User: The target is a DUF2007 domain-containing protein from Clostridia.

Target sequence: MFKKILSFFWGWETVCLTRSMEEYARIRGRLINNGVKTKIKVTNNSSNGIGSAMPISTNYEILVRKEEAHRANEIIHSRW

Starting minibinder sequence: SREAIENLVDKAQGVGAAVGDYSAAGGPRSRRATRALNQALDNVENAARGVDSRDVRRAFRRLRRARSIRSIIENAFDFDALVQELAN

The two are predicted to dock like this:
């Protein structure tokens, strides 16, 4: 029932939530380059069939394995 | 096949890394980042041949045609999301 959606992200934790596609691309690339496996979740806050005149907001989420979340946060927040 | 889909997932990660580096380096201003992106895209193209999916071919074509940093990031995002759904 809910297991299919939850199982896709089961054991995964969000380490980045942003509306900036450029920030998302840089952070995800940095994680991958440091050997951290990632998943993505894209949520459009557009009411594509409702409120047609409103600007579209897109939320970019980067998820990592829960056991990697501490390391991922260190990579993301370390000095560039 | 499952192996082909898993290989495609792996190569798509390479594109994610290359796109991140490409964006950080100022896009086409970096010859090294451009070559790495093109190599990653070639790897995905080869992997995609093992996956008989019109949606994958269409999404990859859009990504390959993208020229601006923003368009490349957007289409790489869409491609990666599609590939992750296939592996699900």
């Amino acid at each position: 029932m809910f297991k299919k959606i939850l199982s896709f992200f089961w054991g995964w934790e969000t380490v980045c939530l942003t509306r900036s596609m450029e920030e998302y691309a840089r952070i995800r690339g940095r994680l991958i380059n440091n050997g951290v496996k990632t998943k993505i979740k894209v949520t459009n806050n557009s009411s594509n069939g409702i409120g047609s005149a409103m600007p579209i907001s897109t939320n970019y989420e980067i998820l990592v394995r829960k056991e990697e979340a501490h390391r991922a946060n260190e990579i993301i927040h370390s000095r560039w | 096949s499952r192996e082909a889909i898993e290989n495609l997932v792996d190569k798509a990660q390479g594109v994610g890394a290359a796109v991140g580096d490409y964006s950080a380096a100022g896009g086409p201003r970096s010859r090294r980042a451009t070559r790495a992106l093109n190599q990653a895209l070639d790897n995905v193209e080869n992997a995609a041949r093992g996956v008989d999916s019109r949606d994958v071919r269409r999404a990859f074509r859009r990504l390959r045609r993208a020229r601006s940093i923003r368009s490349i990031i957007e289409n790489a995002f869409d491609f990666d999301a599609l590939v992750q759904e296939l592996a699900n």

Expert: Every structure and effect described here is computed, not measured, and rests on how a predicted interface is rated.

User: Would the binder's R70V variant be predicted to bind the target less well than the starting design?

Expert: No, it is predicted to bind about as well. The replacement trades a long, positive side chain on binder helix 4 for a short, nonpolar one. Neither design settles into a reliable position on the target, so there are no contacts to compare. The starting design remains the parent, the one on which the next replacement is made.

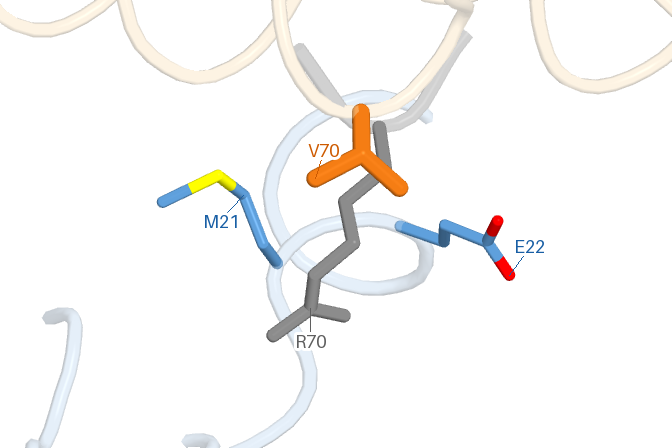
R70V is shown near target Met21 and Glu22, with the old side chain gray, the new one orange and target residues blue. In every panel, a dashed line is a polar contact in that particular model; the text follows the consensus of the predictions, so the two can differ.

User: Where does D80N stand relative to the parent in predicted binding?

Expert: Behind it, so Asp80 stays. Asparagine keeps roughly the shape of this helix 4 residue but removes its negative charge. That suggests the charge is useful, though the placement of both designs is too uncertain to identify a partner.

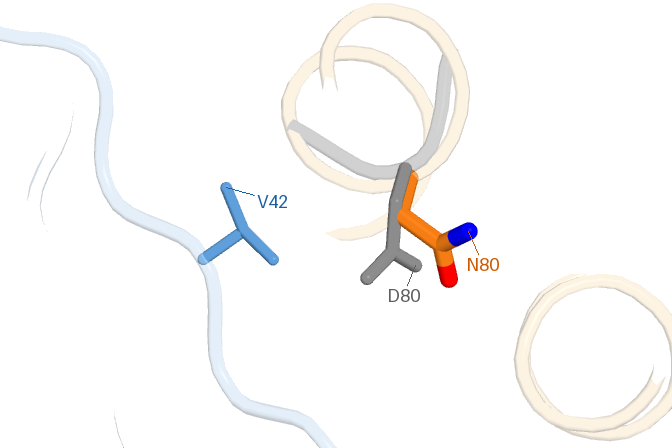
D80N is shown with target Val42, the old binder laid onto the new pose.

User: Does D21Q sacrifice predicted binding strength?

Expert: Yes, predicted strength drops, and the parent keeps Asp21. Glutamine makes this helix 1 side chain longer and neutral. With neither design docked convincingly, contacts cannot tell us which difference matters.

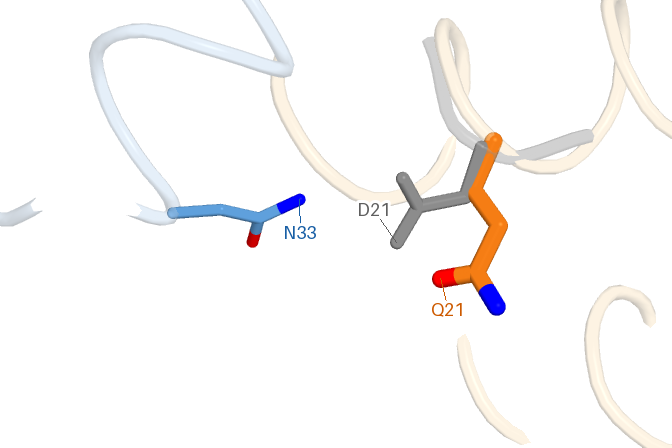
D21Q is shown with target Asn33.

User: True or false: compared with the parent, S23V changes predicted binding very little.

Expert: False; predicted binding improves greatly. With serine at this helix 1 position, the binder has no dependable placement. With valine it does, and Val23 rests against target Glu22 and Arg26. Both have charged tips on hydrocarbon stems, and valine probably covers those stems better than a small, polar serine can. This design becomes the parent.

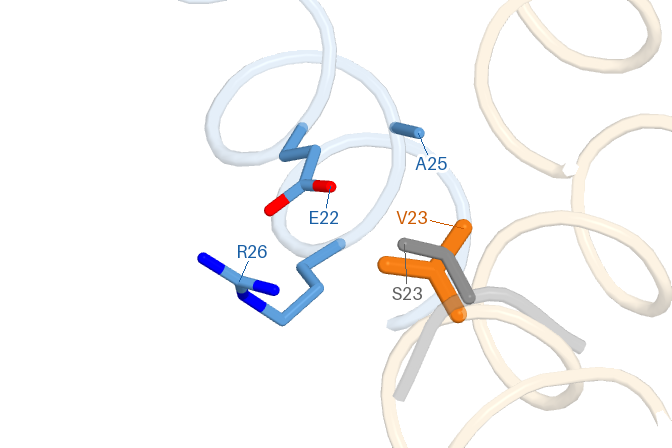
S23V is shown with target Glu22, Ala25 and Arg26.

User: After A17L, is the binder expected to bind more or less avidly?

Expert: Far less avidly, according to the prediction. In the parent, Ala17 on helix 1 sits against target Ile32. With leucine, the binder can no longer be placed reliably. Both side chains are nonpolar, so the likely trouble is too much bulk where the helices approach closely. Ala17 stays.

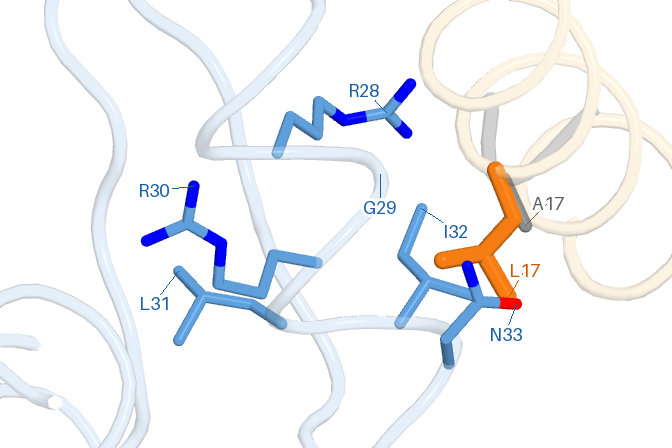
The A17L variant is laid onto the parent's pose, near target Gly29, Ile32 and Asn33.

User: Would A17Y be predicted to bind less well than the parent?

Expert: Yes, predicted binding is much weaker, and the replacement is dropped. Alanine's fit against target Ile32 again gives way to an uncertain arrangement. An aromatic ring and a branched aliphatic chain both fare badly, which supports the idea that there is little room here.

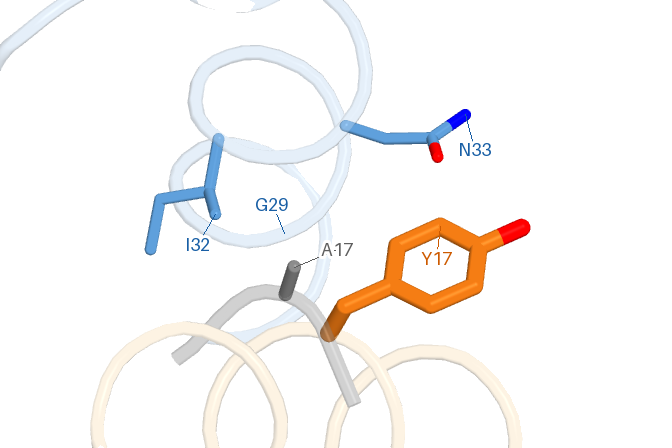
A17Y is shown with target Gly29, Ile32 and Asn33.

User: Where does A81L rank against the parent in modelled binding?

Expert: Ahead of it. Ala81 on binder helix 4 only grazes target Ile40, a strand residue, whereas leucine reaches far enough to nestle against it. The extra carbons seem to fill a gap and bury nonpolar surface. The new parent carries S23V and A81L.

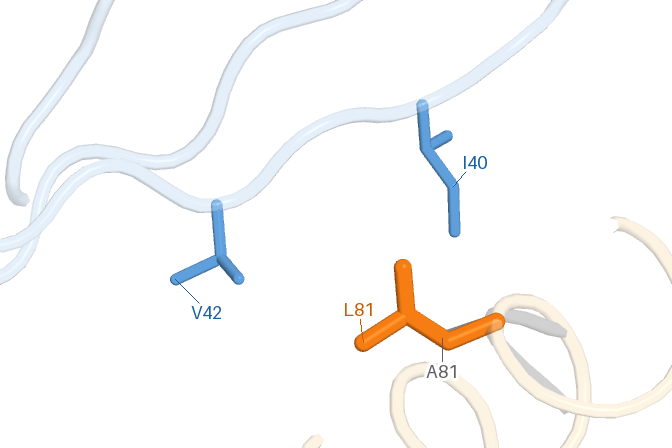
A81L is shown with target Ile40 and Val42.

User: Does D80I cost predicted binding strength?

Expert: Yes, the predicted loss is large. In the parent, binder Asp80 forms a salt bridge with target Arg28. Isoleucine offers arginine neither a charge nor a side-chain hydrogen bond, and the design loses its well-defined placement. Together with D80N, this points to a need for the negative charge. Asp80 is retained.

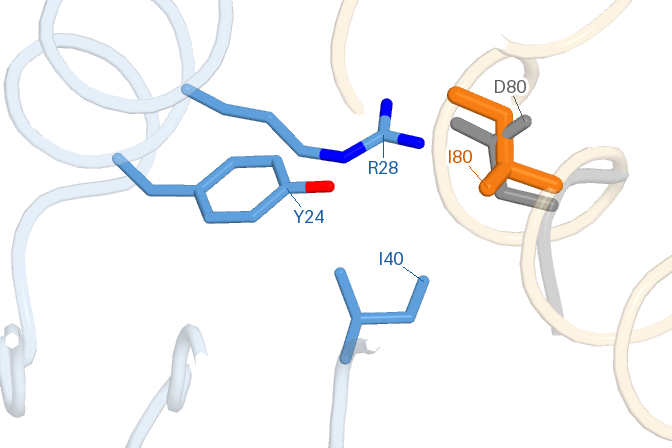
The D80I variant is laid onto the parent's pose, with target Tyr24, Arg28 and Ile40.

User: True or false: Q84E makes little difference to computed binding.

Expert: False; computed binding deteriorates. Gln84 on binder helix 4 lies against target Phe8, Lys39 and Ile40 and hydrogen-bonds to the Ile40 backbone. Glutamate keeps a backbone bond and the Lys39 contact but loses the packing with Phe8 and Ile40, although binder Asp80 now touches Ile40. No salt bridge to Lys39 appears, so the site may be partly burying a charge with little in return. Gln84 stays.

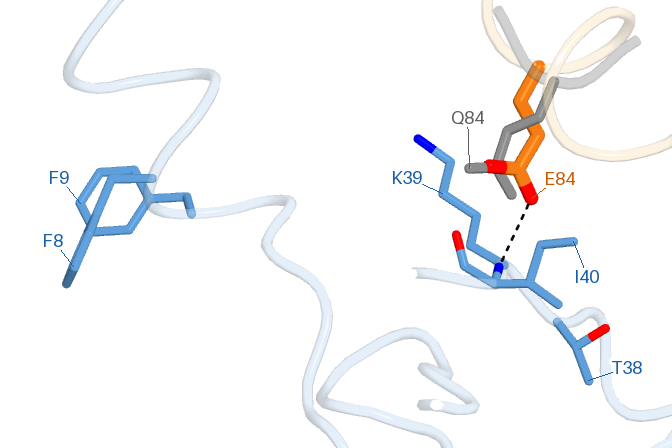
Q84E is shown with target Phe8, Lys39 and Ile40 among its neighbors.

User: After V19F, is modelled binding tighter or looser?

Expert: Much looser in the model, so Val19 stays. This helix 1 valine just brushes target Ala25. Phenylalanine makes fuller contact, but Ile73 on binder helix 4 loses its own hold on Ala25. The ring may be crowding out the neighboring helix, so that a local gain costs more elsewhere.

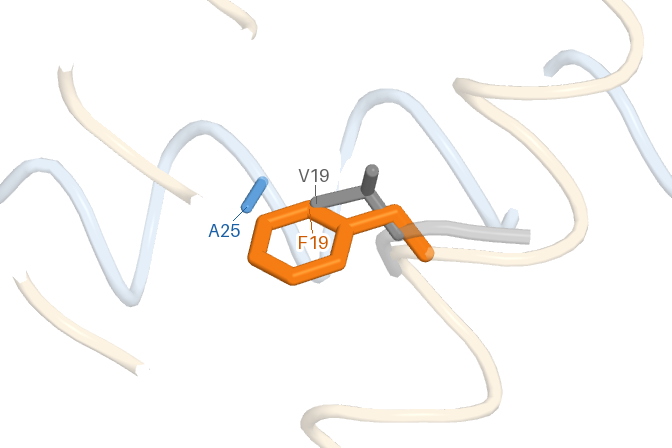
V19F is shown with target Ala25.

User: Would E74N be expected to bind less well than the parent?

Expert: No, it is expected to bind about as well. Glu74 on binder helix 4 leans on target Met21, and the shorter, neutral asparagine does too. The contact apparently does not depend on a negative charge. The parent is unchanged.

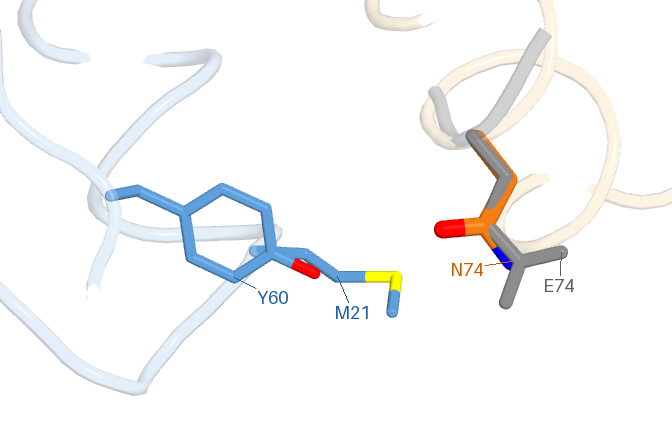
E74N is shown with target Met21 and Tyr60.

User: Where do the predictions put Q84M relative to the parent?

Expert: Behind it, and it is not kept. Methionine preserves glutamine's packing against target Phe8, Lys39 and Ile40 but gives up the hydrogen bond to the Ile40 backbone. Glutamate keeps a bond and loses packing, so glutamine probably suits the site because it supplies both.

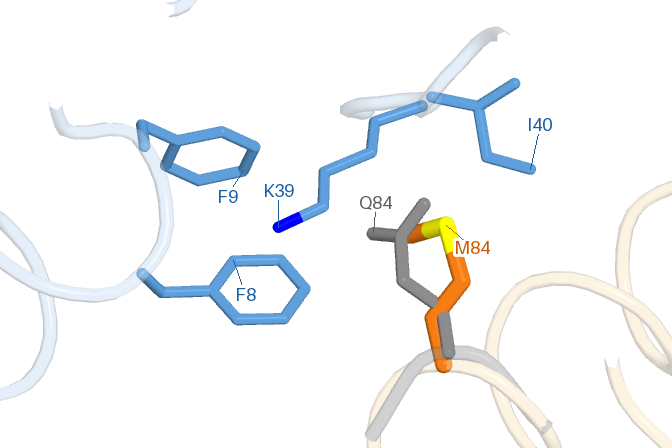
Q84M is shown with target Phe8, Phe9, Lys39 and Ile40.

User: Does F77I sacrifice predicted binding strength?

Expert: No, predicted strength improves. Phe77 on binder helix 4 contacts target Tyr24, Ile40, Val42 and Tyr60, while isoleucine keeps only the tyrosines. Elsewhere, however, binder Arg70 now meets target Met21, and binder Leu81 reaches target Val42. The smaller side chain may let the whole helix seat better. F77I joins S23V and A81L in the parent.

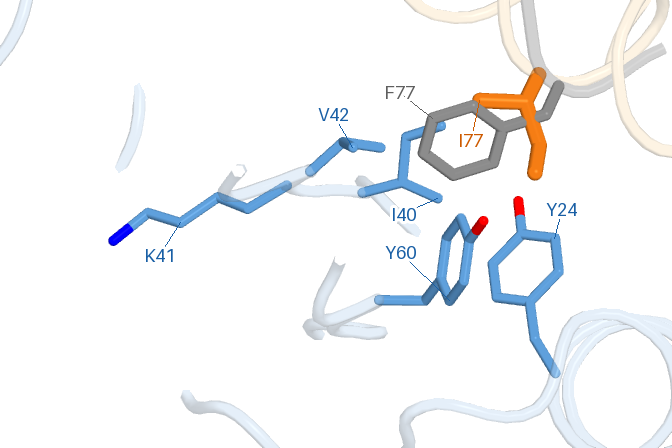
F77I is shown with target Tyr24, Ile40, Val42 and Tyr60 among its neighbors.

User: True or false: G16A leaves predicted binding nearly unchanged.

Expert: True. Gly16 on binder helix 1 skims target Ala25, Arg28, Gly29 and Ile32, and alanine skims all but Ala25. Binder Asp10 also loses its salt bridge to target Lys37, and binder Gln13 its hydrogen bonds to target Thr38. The contacts do not explain why this costs so little, though alanine's preference for helices might compensate. The parent keeps Gly16.

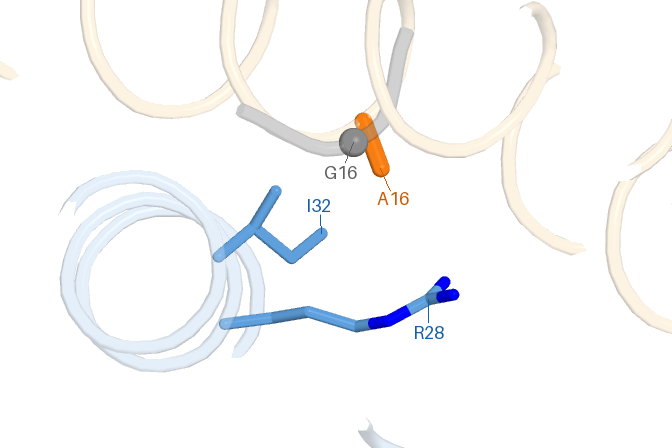
G16A is shown with target Arg28 and Ile32.

User: After E74F, is the binder predicted to bind more or less avidly?

Expert: Apparently neither; predicted binding looks unchanged. Phenylalanine rests on target Met21 as glutamate does, without finding another partner. Acidic, neutral polar and aromatic side chains all perform alike here, suggesting a tolerant position. Glu74 stays.

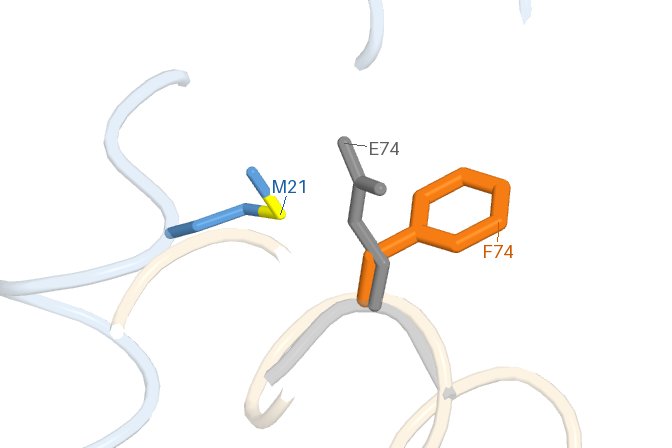
E74F is shown with target Met21.

User: Would Q13M bind less well than the parent in the model?

Expert: No, modelled binding is about the same. Gln13 on binder helix 1 touches target Ile32 and hydrogen-bonds to both the backbone and side chain of Thr38. Methionine loses those bonds but lies along target Ile32, Lys37 and Thr38. The salt bridge from binder Asp10 to Lys37 also disappears. Broader packing plausibly offsets the polar losses, and the parent keeps Gln13.

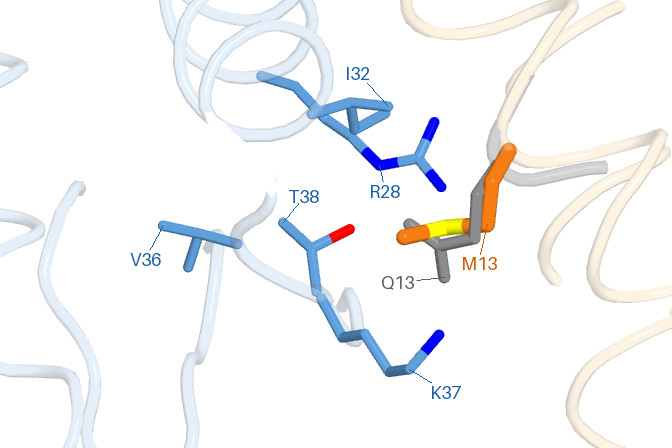
Q13M is shown with target Ile32, Lys37 and Thr38 among its neighbors.

User: Where does R70W stand against the parent in predicted binding?

Expert: Level with it, so Arg70 stays. Arginine and tryptophan both lie against target Met21, and in the variant binder Ile77 touches Met21 as well. Arginine's long stem may already supply what packing is useful here, leaving little for a large ring to add.

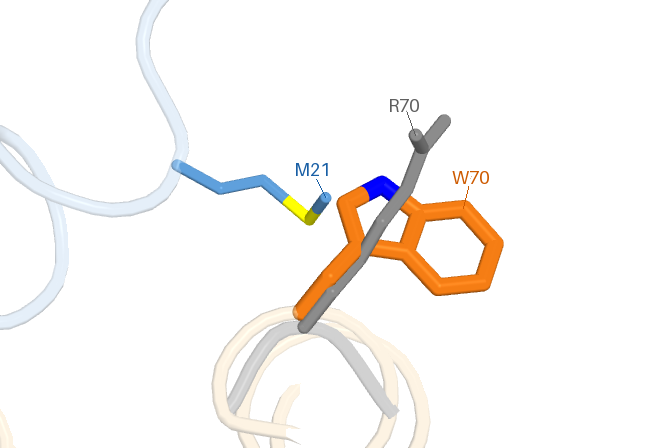
R70W is shown with target Met21.

User: Does N88D give up any computed binding strength?

Expert: No, computed strength is preserved. Asn88, in the loop at the binder's C-terminus, contacts target Lys4 and Phe8. Aspartate keeps Phe8, loses Lys4 and forms a salt bridge with target Lys39. The trade appears even, perhaps because an ion pair at a chain end competes with water. The parent is unchanged.

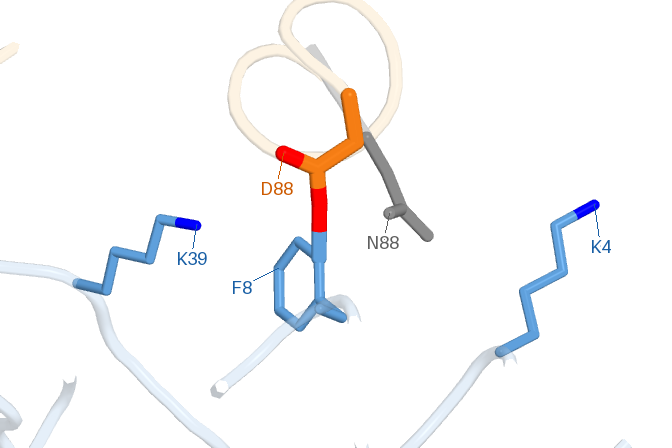
N88D is shown with target Lys4, Phe8 and Lys39.

User: True or false: compared with the parent, G16S changes predicted binding very little.

Expert: True. Serine retains glycine's light touch on target Arg28, Gly29 and Ile32, but not Ala25. As with alanine, the links from binder Asp10 to target Lys37 and from binder Gln13 to target Thr38 are lost. A small side chain seems acceptable here, and those polar links may be dispensable. Gly16 stays.

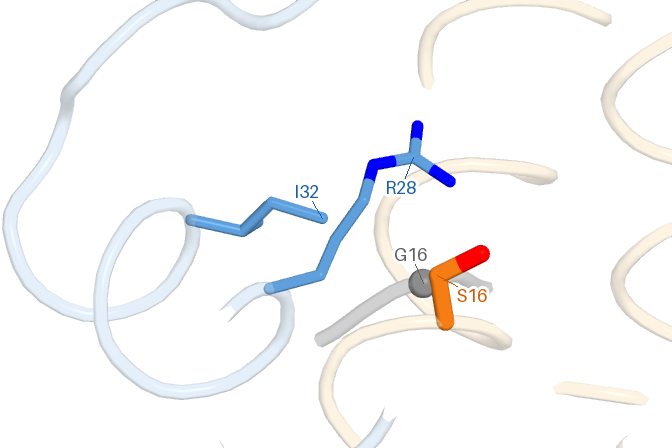
G16S is shown with target Arg28 and Ile32.

User: Which design is best overall?

Expert: The one carrying S23V, F77I and A81L. It is predicted to bind far better than the starting design, and its interface is modelled with confidence.

Its sequence: SREAIENLVDKAQGVGAAVGDYVAAGGPRSRRATRALNQALDNVENAARGVDSRDVRRAFRRLRRARSIRSIIENAIDFDLLVQELAN

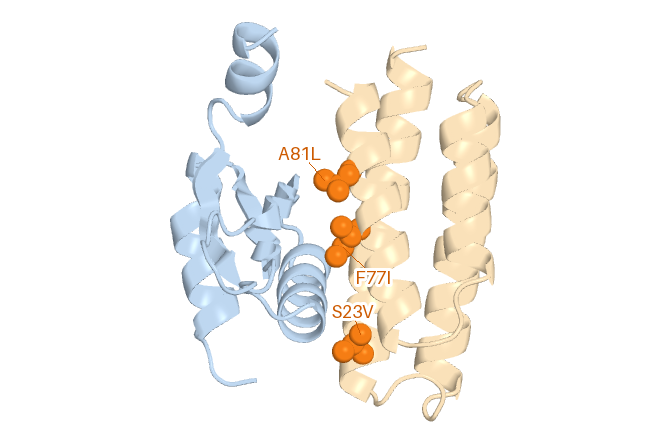
The whole final complex is shown with the target pale blue, the binder pale orange and the side chains that differ from the start as orange spheres.

User: What does this target want from a binder?

Expert: The predictions favor nonpolar side chains sized to their sites on binder helices 1 and 4. On helix 1, that means valine at 23 against target Glu22 and Arg26, and a small alanine at 17 against target Ile32. On helix 4, it means isoleucine at 77 against target Tyr24 and Tyr60, and leucine at 81 reaching target Ile40 and Val42. Binder Ile73 also covers target Met21, Glu22 and Ala25, though no replacement tests it directly.

Among the binder's polar residues, the predictions favor a negative Asp80 paired with target Arg28, and a neutral Gln84 that combines packing with a hydrogen bond to the backbone of target Ile40. Binder positions 13, 70, 74 and 88 tolerate the alternatives tried, and position 16 accepts glycine, alanine or serine.

The predictions argue against bulky side chains at binder position 17, phenylalanine at 19, removing the charge at 80, and giving up either the packing or the hydrogen bond at 84. More tentatively, they disfavor glutamine in place of binder Asp21, which hydrogen-bonds to target Asn33 in the best design.